# Substitutions in a nanobody designed against a Uma2 family endonuclease

The target was a bacterial Uma2 family endonuclease: MFLAIERHVEANKLGEVFFAPVDVVLDEKNVVQPDLVFVSAANAGLLERRGIIGPPDLLVEIISASSLRRDRYDKRELYARFAVKEYWLADVANRSLEVLTLKPAAYQLLSCATNAGRIRSEVLPGFELDLASLD

The starting nanobody, numbered sequentially along its chain, was: QVQLQESGGGLVQPGGSLRLSCAASGLTFRNTIMSWYRQAPGKERELVATTYGSSGTTQYADSVKGRFTISRDNAKNTVSLQMNSLKPEDTAVYYCNLLSYRGGVLDMYWGQGTQVTVSS

Predicted starting complex, target first:
């Protein structure tokens, strides 16, 4: 999945992709380390040598049993407050991917797949991923 | 040492405009988050607007969207708040805030505040 995102971003010159470990500074109380970050070319001013200073365009979190509530509820609320445009939840145990897009009141589900199926993204135009192909 | 100095407050009629300015000294803006906060009498200090990094990516409180504009001038080390269509509810002391992130360390600085009064 992450390599597919990176290849798409590079091929279409959309911006930059970062894998963990990477710091994202949202405010004095909220510095997070997402599993993947995408910063669009238009948003490149957030990029600093040792971190991303402000809300990126896309954050991806890989859910585990130990992080489920944090990633589904706490981080979802946090990222919406700071206007992160898309938030993706990858659940390896259930073989699922959810793509959440920010709307004025909260995140809404844009795309999802379980075991098989295709997902899409608004911040990654033309990106498609078939979960069946990741096995 | 880092210092923040606000200016541009004053008295204005409803529907009027003001432009606040905050000058920073003692560091560069490159790795900073700059914000305006306000505090009305008897209320908690609240976030009004934020600008991130050198690109000037911005966010606004819902109560001011479409009326206020935050901007930064990295050459002059200033951040400004253009306040249009002012309402009595905007009456508050406005504070400049700077958050610096360097080497994994966060440092936070406040200005002294500038009074904005919207009254007929």
């Amino acid at each position: 999945m992450f390599l597919a995102i990176e290849r798409h971003v590079e091929a279409n010159k959309l911006g930059e992709v970062f894998f963990a470990p990477v710091d994202v500074v949202l405010d004095e109380k909220n510095v997070v380390q997402p599993d993947l970050v995408f910063v669009s070319a238009a948003n490149a001013g957030l990029l600093e040598r040792r971190g991303i200073i402000g809300p990126p365009d896309l954050l991806v979190e890989i859910i585990s049993a130990s992080s489920l509530r944090r990633d589904r509820y706490d981080k979802r609320e946090l990222y919406a407050r700071f206007a992160v445009k898309e938030y993706w939840l990858a659940d390896v145990a259930n073989r699922s991917l959810e793509v959440l897009t920010l709307k004025p009141a909260a995140y809404q589900l844009l795309s999802c797949a379980t075991n098989a199926g295709r997902i899409r993204s608004e911040v990654l135009p033309g990106f498609e991923l078939d979960l069946a192909s990741l096995d | 040492q880092v210092q923040l100095q606000e200016s541009g407050g004053g008295l204005v009629q409803p529907g009027g405009s003001l432009r606040l300015s905050c000058a920073a000294s003692g560091l560069t803006f490159r790795n900073t988050i700059m914000s305006w906060y306000r505090q009305a009498p008897g209320k908690e200090r609240e976030l009004v607007a934020t600008t991130y990094g050198s690109s000037g990516t911005t966010q606004y409180a819902d109560s001011v969207k479409g009326r206020f504009t935050i901007s930064r001038d990295n050459a002059k080390n200033t951040v400004s708040l253009q306040m249009n269509s002012l309402k009595p509810e905007d009456t508050a002391v406005y504070y400049c805030n700077l958050l610096s992130y360097r080497g994994g360390v966060l440092d936070m600085y406040w200005g002294q505040g500038t009074q904005v009064t919207v009254s007929s």

All structures and changes in binding described here were computational predictions, not experimental observations.

1. The first candidate carried Y52->I in CDR2, where the tyrosine lay against the target's G54 and P55. It ranked far worse than the starting design, which remained the template for further substitutions. The variant could not be placed on the target with confidence. A glycine-proline stretch offers a good seat for an aromatic ring, and the shorter, branched isoleucine probably could not cover it.

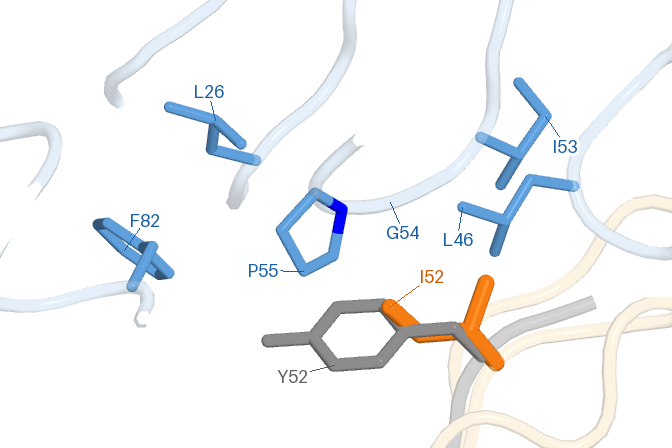
Y52->I overlaid on the template's pose near target G54, P55 and F82, with the old side chain gray, the new one orange and target residues blue. These views use one predicted model apiece and draw its polar contacts as dashes; the text goes by what most predictions agree on, which may be fewer bonds.

2. Next, R30->L in CDR1 was paired with Y52->L. The arginine had formed a salt bridge with target E48, and the tyrosine had covered target G54 and P55. Predicted affinity fell sharply, and no reliable complex emerged. Neither substitution was isolated, but the resemblance to candidate 1 suggested that hydrophobicity alone could not replace the ring at position 52.

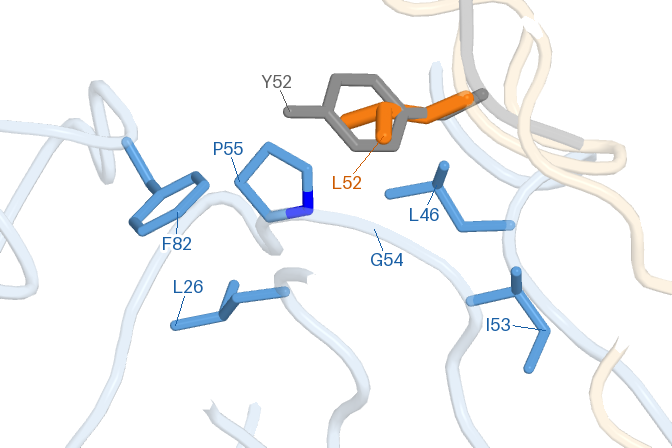
Y52->L overlaid on the template's pose, beside target I53, G54 and P55.

3. Two isomer swaps came together, I33->L in CDR1 and L106->I in CDR3. The nanobody's I33 had rested on target V25 and I53, and its L106 on target E28. The pair was predicted to impair binding severely, leaving no trustworthy binding geometry. Since only the branching changed, at least one of these sites seemed sensitive to side-chain shape.

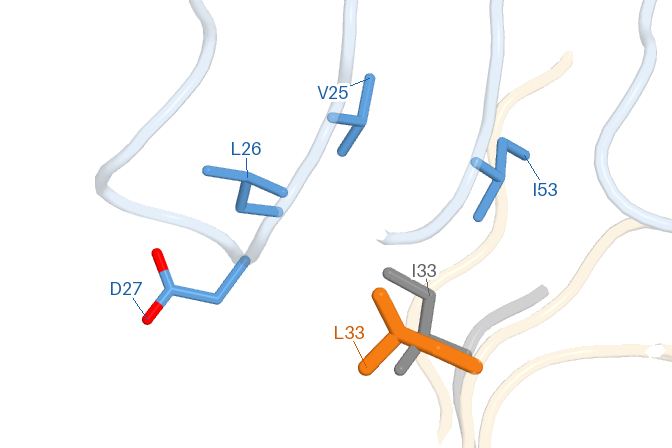
I33->L with target V25, L26, D27 and I53.

4. I33->S and Y52->G replaced the side chains that met target V25 and I53 and target G54 and P55, respectively. This candidate was a much poorer predicted binder. Its placement was too uncertain to read contacts from, but removing so much nonpolar surface probably left little to hold CDR1 and CDR2 against the target.

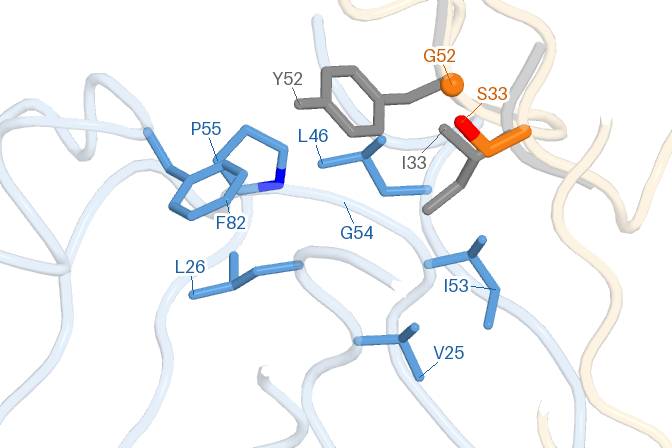
Y52->G and I33->S overlaid on the template's pose, with target V25, I53, G54 and P55.

5. S54->R altered a CDR2 serine whose backbone was hydrogen-bonded to the backbone of target G45. Predicted affinity dropped steeply, and the model found no convincing way to seat the nanobody. Arginine can make the same backbone bond in principle, so the likelier problem was its bulk at a point where the two main chains ran close together.

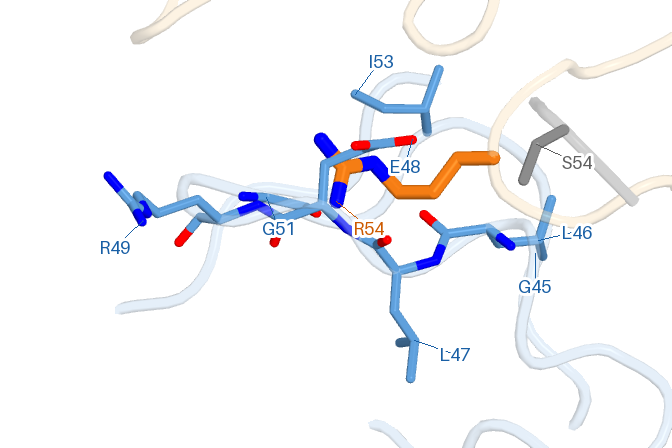
S54->R overlaid on the template's pose, among target G45, L46, L47 and E48.

6. R30->S, on its own, removed the arginine that paired with target E48. The candidate ranked about the same as the template and was not kept. S30 made no persistent contact with the target, so the salt bridge had apparently contributed little, as is common for charge pairs that must compete with water.

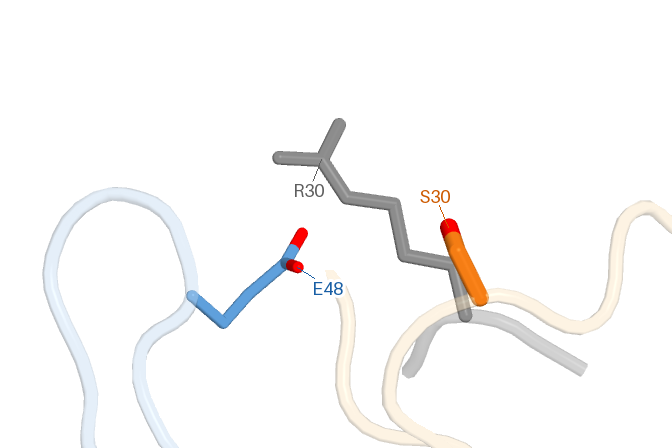
R30->S beside target E48.

7. Two loop glycines were replaced, by G53->D in CDR2 and G103->L in CDR3. They had only grazed target G45 and R50, respectively. The candidate ranked worse. Nanobody D53 now packed against target G45 and L103 against target R50, while the nanobody's T57 gained contact with target P55 and its S55 lost contact with target G45. The added packing did not explain the decline; one or both loops may have needed glycine's backbone freedom.

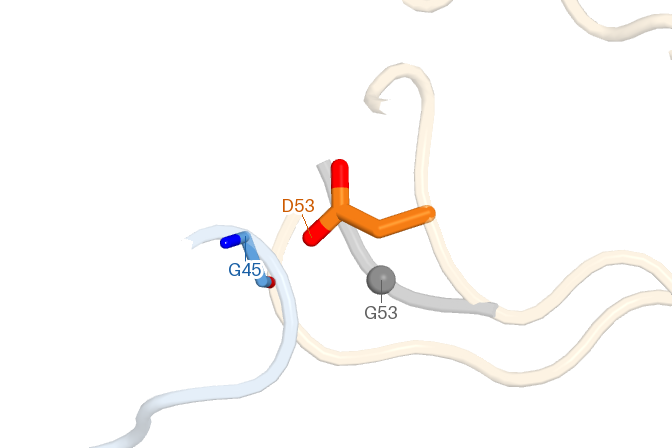
G53->D next to target G45.

8. This candidate combined N31->A and T32->V in CDR1 with T57->Q in CDR2. N31 had leaned on target E48, T32 had brushed target I53, and T57 had hydrogen-bonded to target N43. Predicted affinity rose, and all three substitutions entered the template. A31 bonded to target E48 through its backbone and packed against both that residue and target I53, while V32 stayed marginal. Q57 kept the bond to target N43 and also reached target P55, although nanobody S55 lost its packing on target G45. A closer fit over this nonpolar patch may have helped, but no single substitution could be credited.

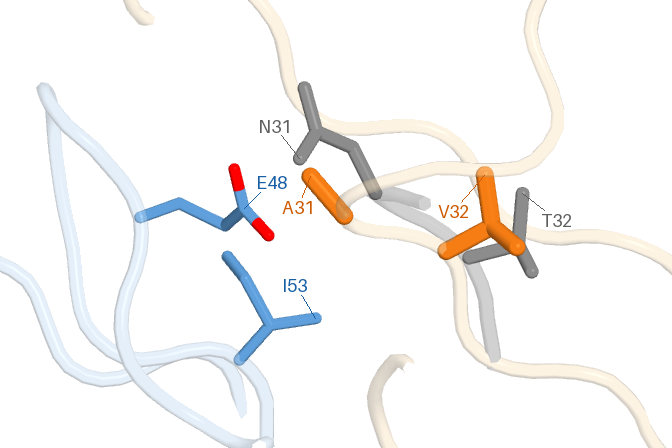
N31->A and T32->V with target E48 and I53.

9. CDR3 received L99->R, Y101->K and L106->Q. L99 had lain against target D27 and E28, and L106 against target E28 and V31. Y101 had hydrogen-bonded to target D23 and packed against target D23, V25 and I53. The candidate ranked far below the new template, with no dependable bound structure. Positive charges might seem suited to this acidic stretch, but they apparently could not make up for the lost aromatic and aliphatic packing.

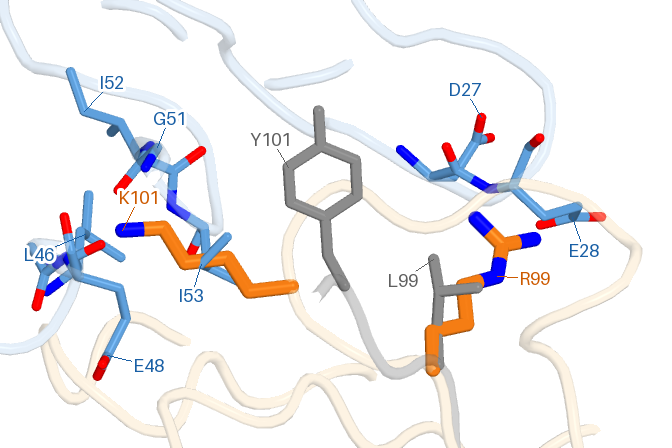
Y101->K and L99->R overlaid on the template's pose, near target D27, E28, E48 and I53.

10. A31->N restored the original asparagine and came with S55->T. A31 had made its backbone bond to target E48 and packed on target E48 and I53, whereas S55 only skimmed target G45. The result was a poorer predicted binder. N31 still bonded to and rested on target E48, but no longer packed against target I53. T55 settled against target N43 and G45, and nanobody Q57 lost its bond to target N43. Either loss could have mattered.

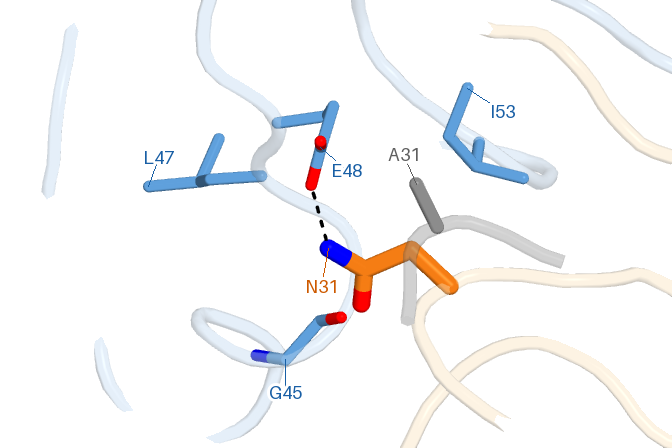
A31->N with target G45, L47, E48 and I53.

11. R30->S was tried again, now in a template where the arginine hardly reached target E48. Predicted affinity was essentially unchanged, and the template stayed as it was. The serine was just as peripheral, and nanobody L106 lost its packing on target V31 at no evident cost. As in candidate 6, the arginine looked dispensable.

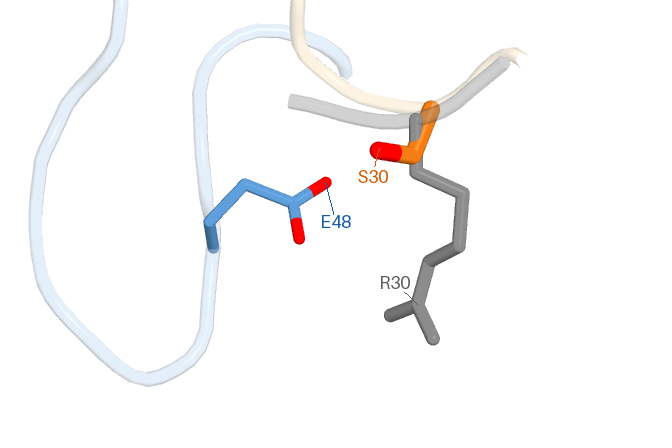
R30->S and the neighboring target residue E48.

12. G53->P and G103->H revisited the two glycines, of which G53 lightly touched target G45 and I53, and G103 target R50. Together they were predicted to impair binding greatly. There was no credible complex to inspect. Proline restricts the backbone and may have distorted CDR2, though the histidine could also have been responsible. Both this result and candidate 7 fitted a need for glycine in at least one of the loops.

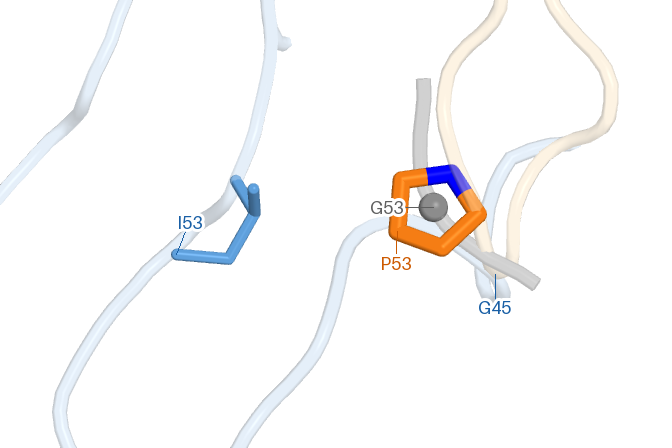
G53->P overlaid on the template's pose, with target G45 and I53.

13. Q57->F, Y101->H and L106->F were introduced together. Q57 had bonded to target N43 and rested on target P55, Y101 had bonded to target D23 while covering target V25 and I53, and L106 had met target E28 and V31. Predicted affinity fell a long way, and the nanobody's position became uncertain. Phenylalanine cannot reproduce glutamine's side-chain hydrogen bonding and is bulkier than leucine, while histidine is smaller and more polar than tyrosine, so any of the three might have contributed.

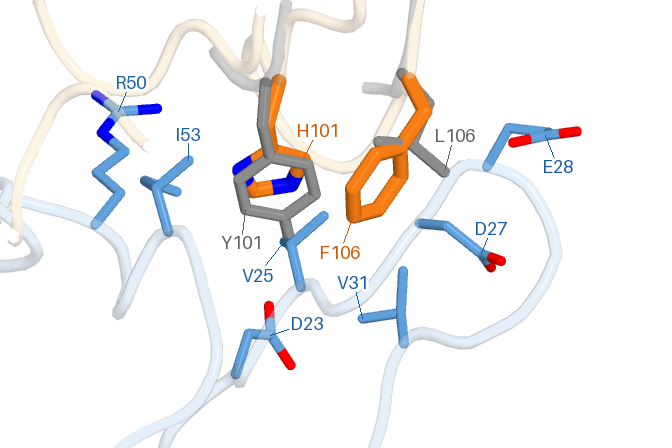
L106->F and Y101->H overlaid on the template's pose, with target D23, V25, E28, V31 and I53.

14. L99->E and L106->M changed the CDR3 leucines that flanked target E28, with L99 also touching target D27 and L106 target V31. This was a far poorer predicted binder, for which no well-defined complex was obtained. Repulsion between the new glutamate and the target's D27 and E28 was a plausible cause. Since candidate 9 had fared as badly with the opposite charge, however, loss of leucine packing at either site was the simpler shared explanation.

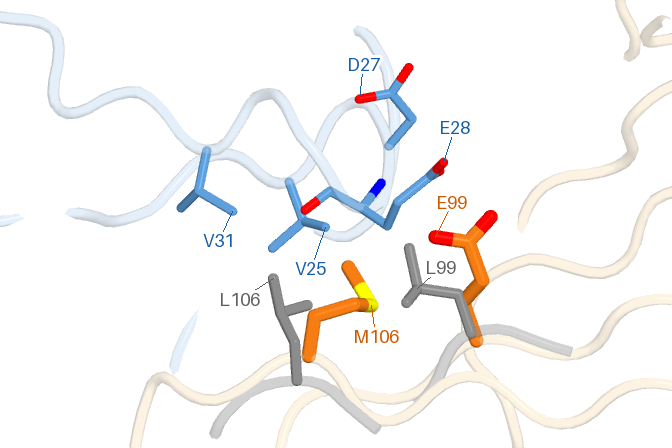
L106->M and L99->E overlaid on the template's pose, near target V25, D27, E28 and V31.

15. Q57->Y alone replaced the glutamine that bonded to target N43 and lay on target P55. The substitution was predicted to impair binding. Y57 retained the packing on target P55, but its hydrogen bond went to the backbone of target A83 instead. In this template, a smaller polar side chain able to engage target N43, as both threonine and glutamine had, seemed to suit the site better than a ring.

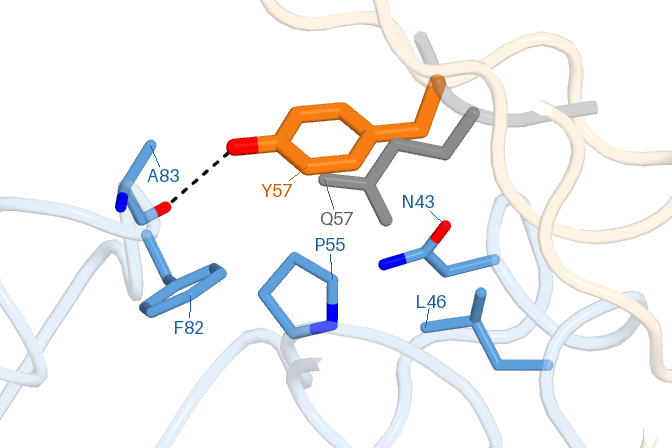
Q57->Y among target N43, P55, F82 and A83.

16. M108->S shortened a CDR3 residue that had packed against target E28. The candidate ranked roughly level with the template, so methionine was retained. S108 hydrogen-bonded to the same glutamate, and nanobody L106 lost contact with target V31. A polar contact apparently served about as well as a nonpolar one here.

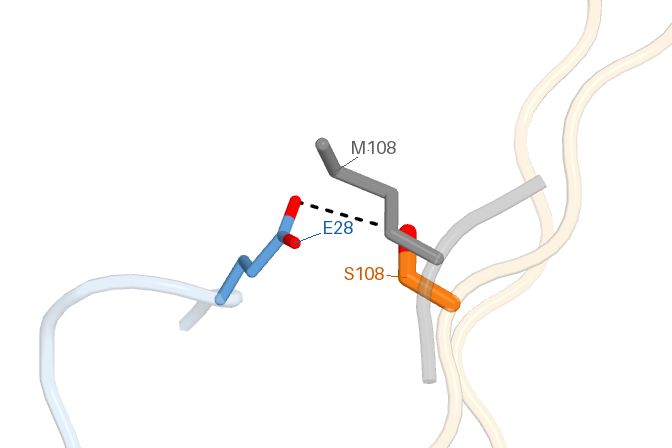
M108->S beside target E28.

17. R30->S was combined with S55->R. Both old residues lay at the fringe of the interface, R30 near target E48 and S55 near target G45. The candidate ranked better and became the template. S30 had no lasting contact, and R55 only grazed target A42. Elsewhere, nanobody S54 gained packing on target N43 and L46, while A31 lost its packing on target E48 and Q57 its bond to target N43. Because R30->S alone had been neutral, the gain probably came from S55->R. The arginine's own contacts did not account for it, though CDR2 may have shifted.

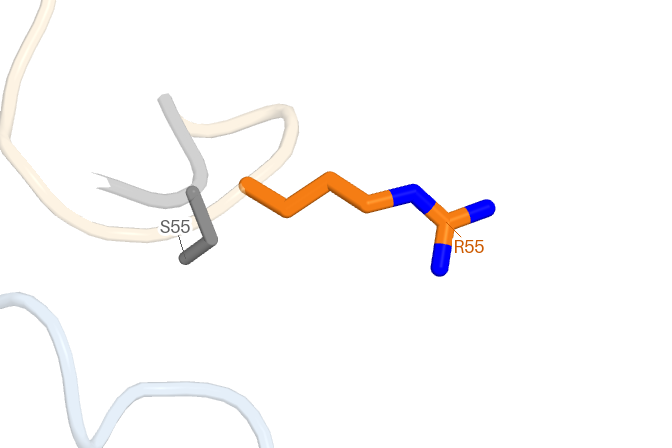
S55->R with the earlier nanobody overlaid on the new pose, and no target residue near enough to be drawn.

18. S54->G removed the side chain of a serine that by now hydrogen-bonded to target N43 and packed against target N43 and L46. It was predicted to improve binding and was kept. G54 itself made only glancing contacts, but nanobody R55 gained a backbone hydrogen bond to target N43 and a salt bridge with target D57. The nanobody's Q59 gained a bond to the backbone of target R81, while its Q57 gave up packing and hydrogen bonding with target P55. Glycine probably let the loop settle so that its neighbors could engage, consistent with the poor showing of bulky arginine at this position.

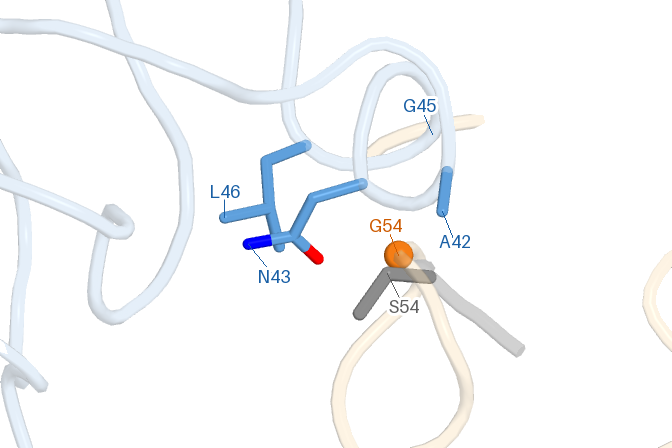
S54->G with target A42, N43, G45 and L46.

Candidate 18 was the best design overall. With R30->S, N31->A, T32->V, S54->G, S55->R and T57->Q, it ranked far better than the starting nanobody, and its interface was predicted with confidence.

Its sequence was: QVQLQESGGGLVQPGGSLRLSCAASGLTFSAVIMSWYRQAPGKERELVATTYGGRGQTQYADSVKGRFTISRDNAKNTVSLQMNSLKPEDTAVYYCNLLSYRGGVLDMYWGQGTQVTVSS

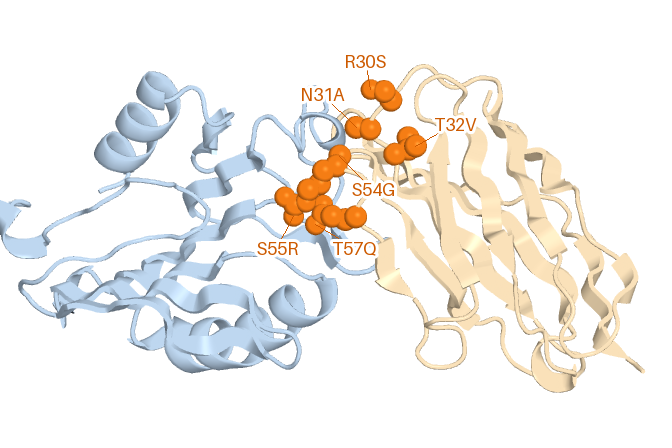
The whole final complex, with the target pale blue, the nanobody pale orange and the side chains that differ from the start shown as orange spheres.

The predictions favored a closely fitted aromatic and aliphatic core. The nanobody's Y52 covered target G54 and P55, its A31 and I33 met target I53, and its Y101 lay over target V25, G51 and I53 while bonding to target D23. Leucines at nanobody positions 99 and 106 packed around target E28, despite that residue's charge. Of these positions, only 52 was tested alone, so the other preferences rested on combined substitutions.

Around that core, the predictions favored a flexible CDR2 with polar reach: glycine at 54, arginine at 55 to engage target N43 and D57 (despite the like charge of nearby target K85), and the unaltered Q59 against the backbone of target R81 and F82. Nanobody positions 30 and 108 tolerated serine. The changes to avoid, by the same predictions, were an aliphatic residue at 52, a bulky one at 54 and an aromatic one at 57, along with combinations that put charge at 99, reshaped the core or replaced the glycines at both 53 and 103.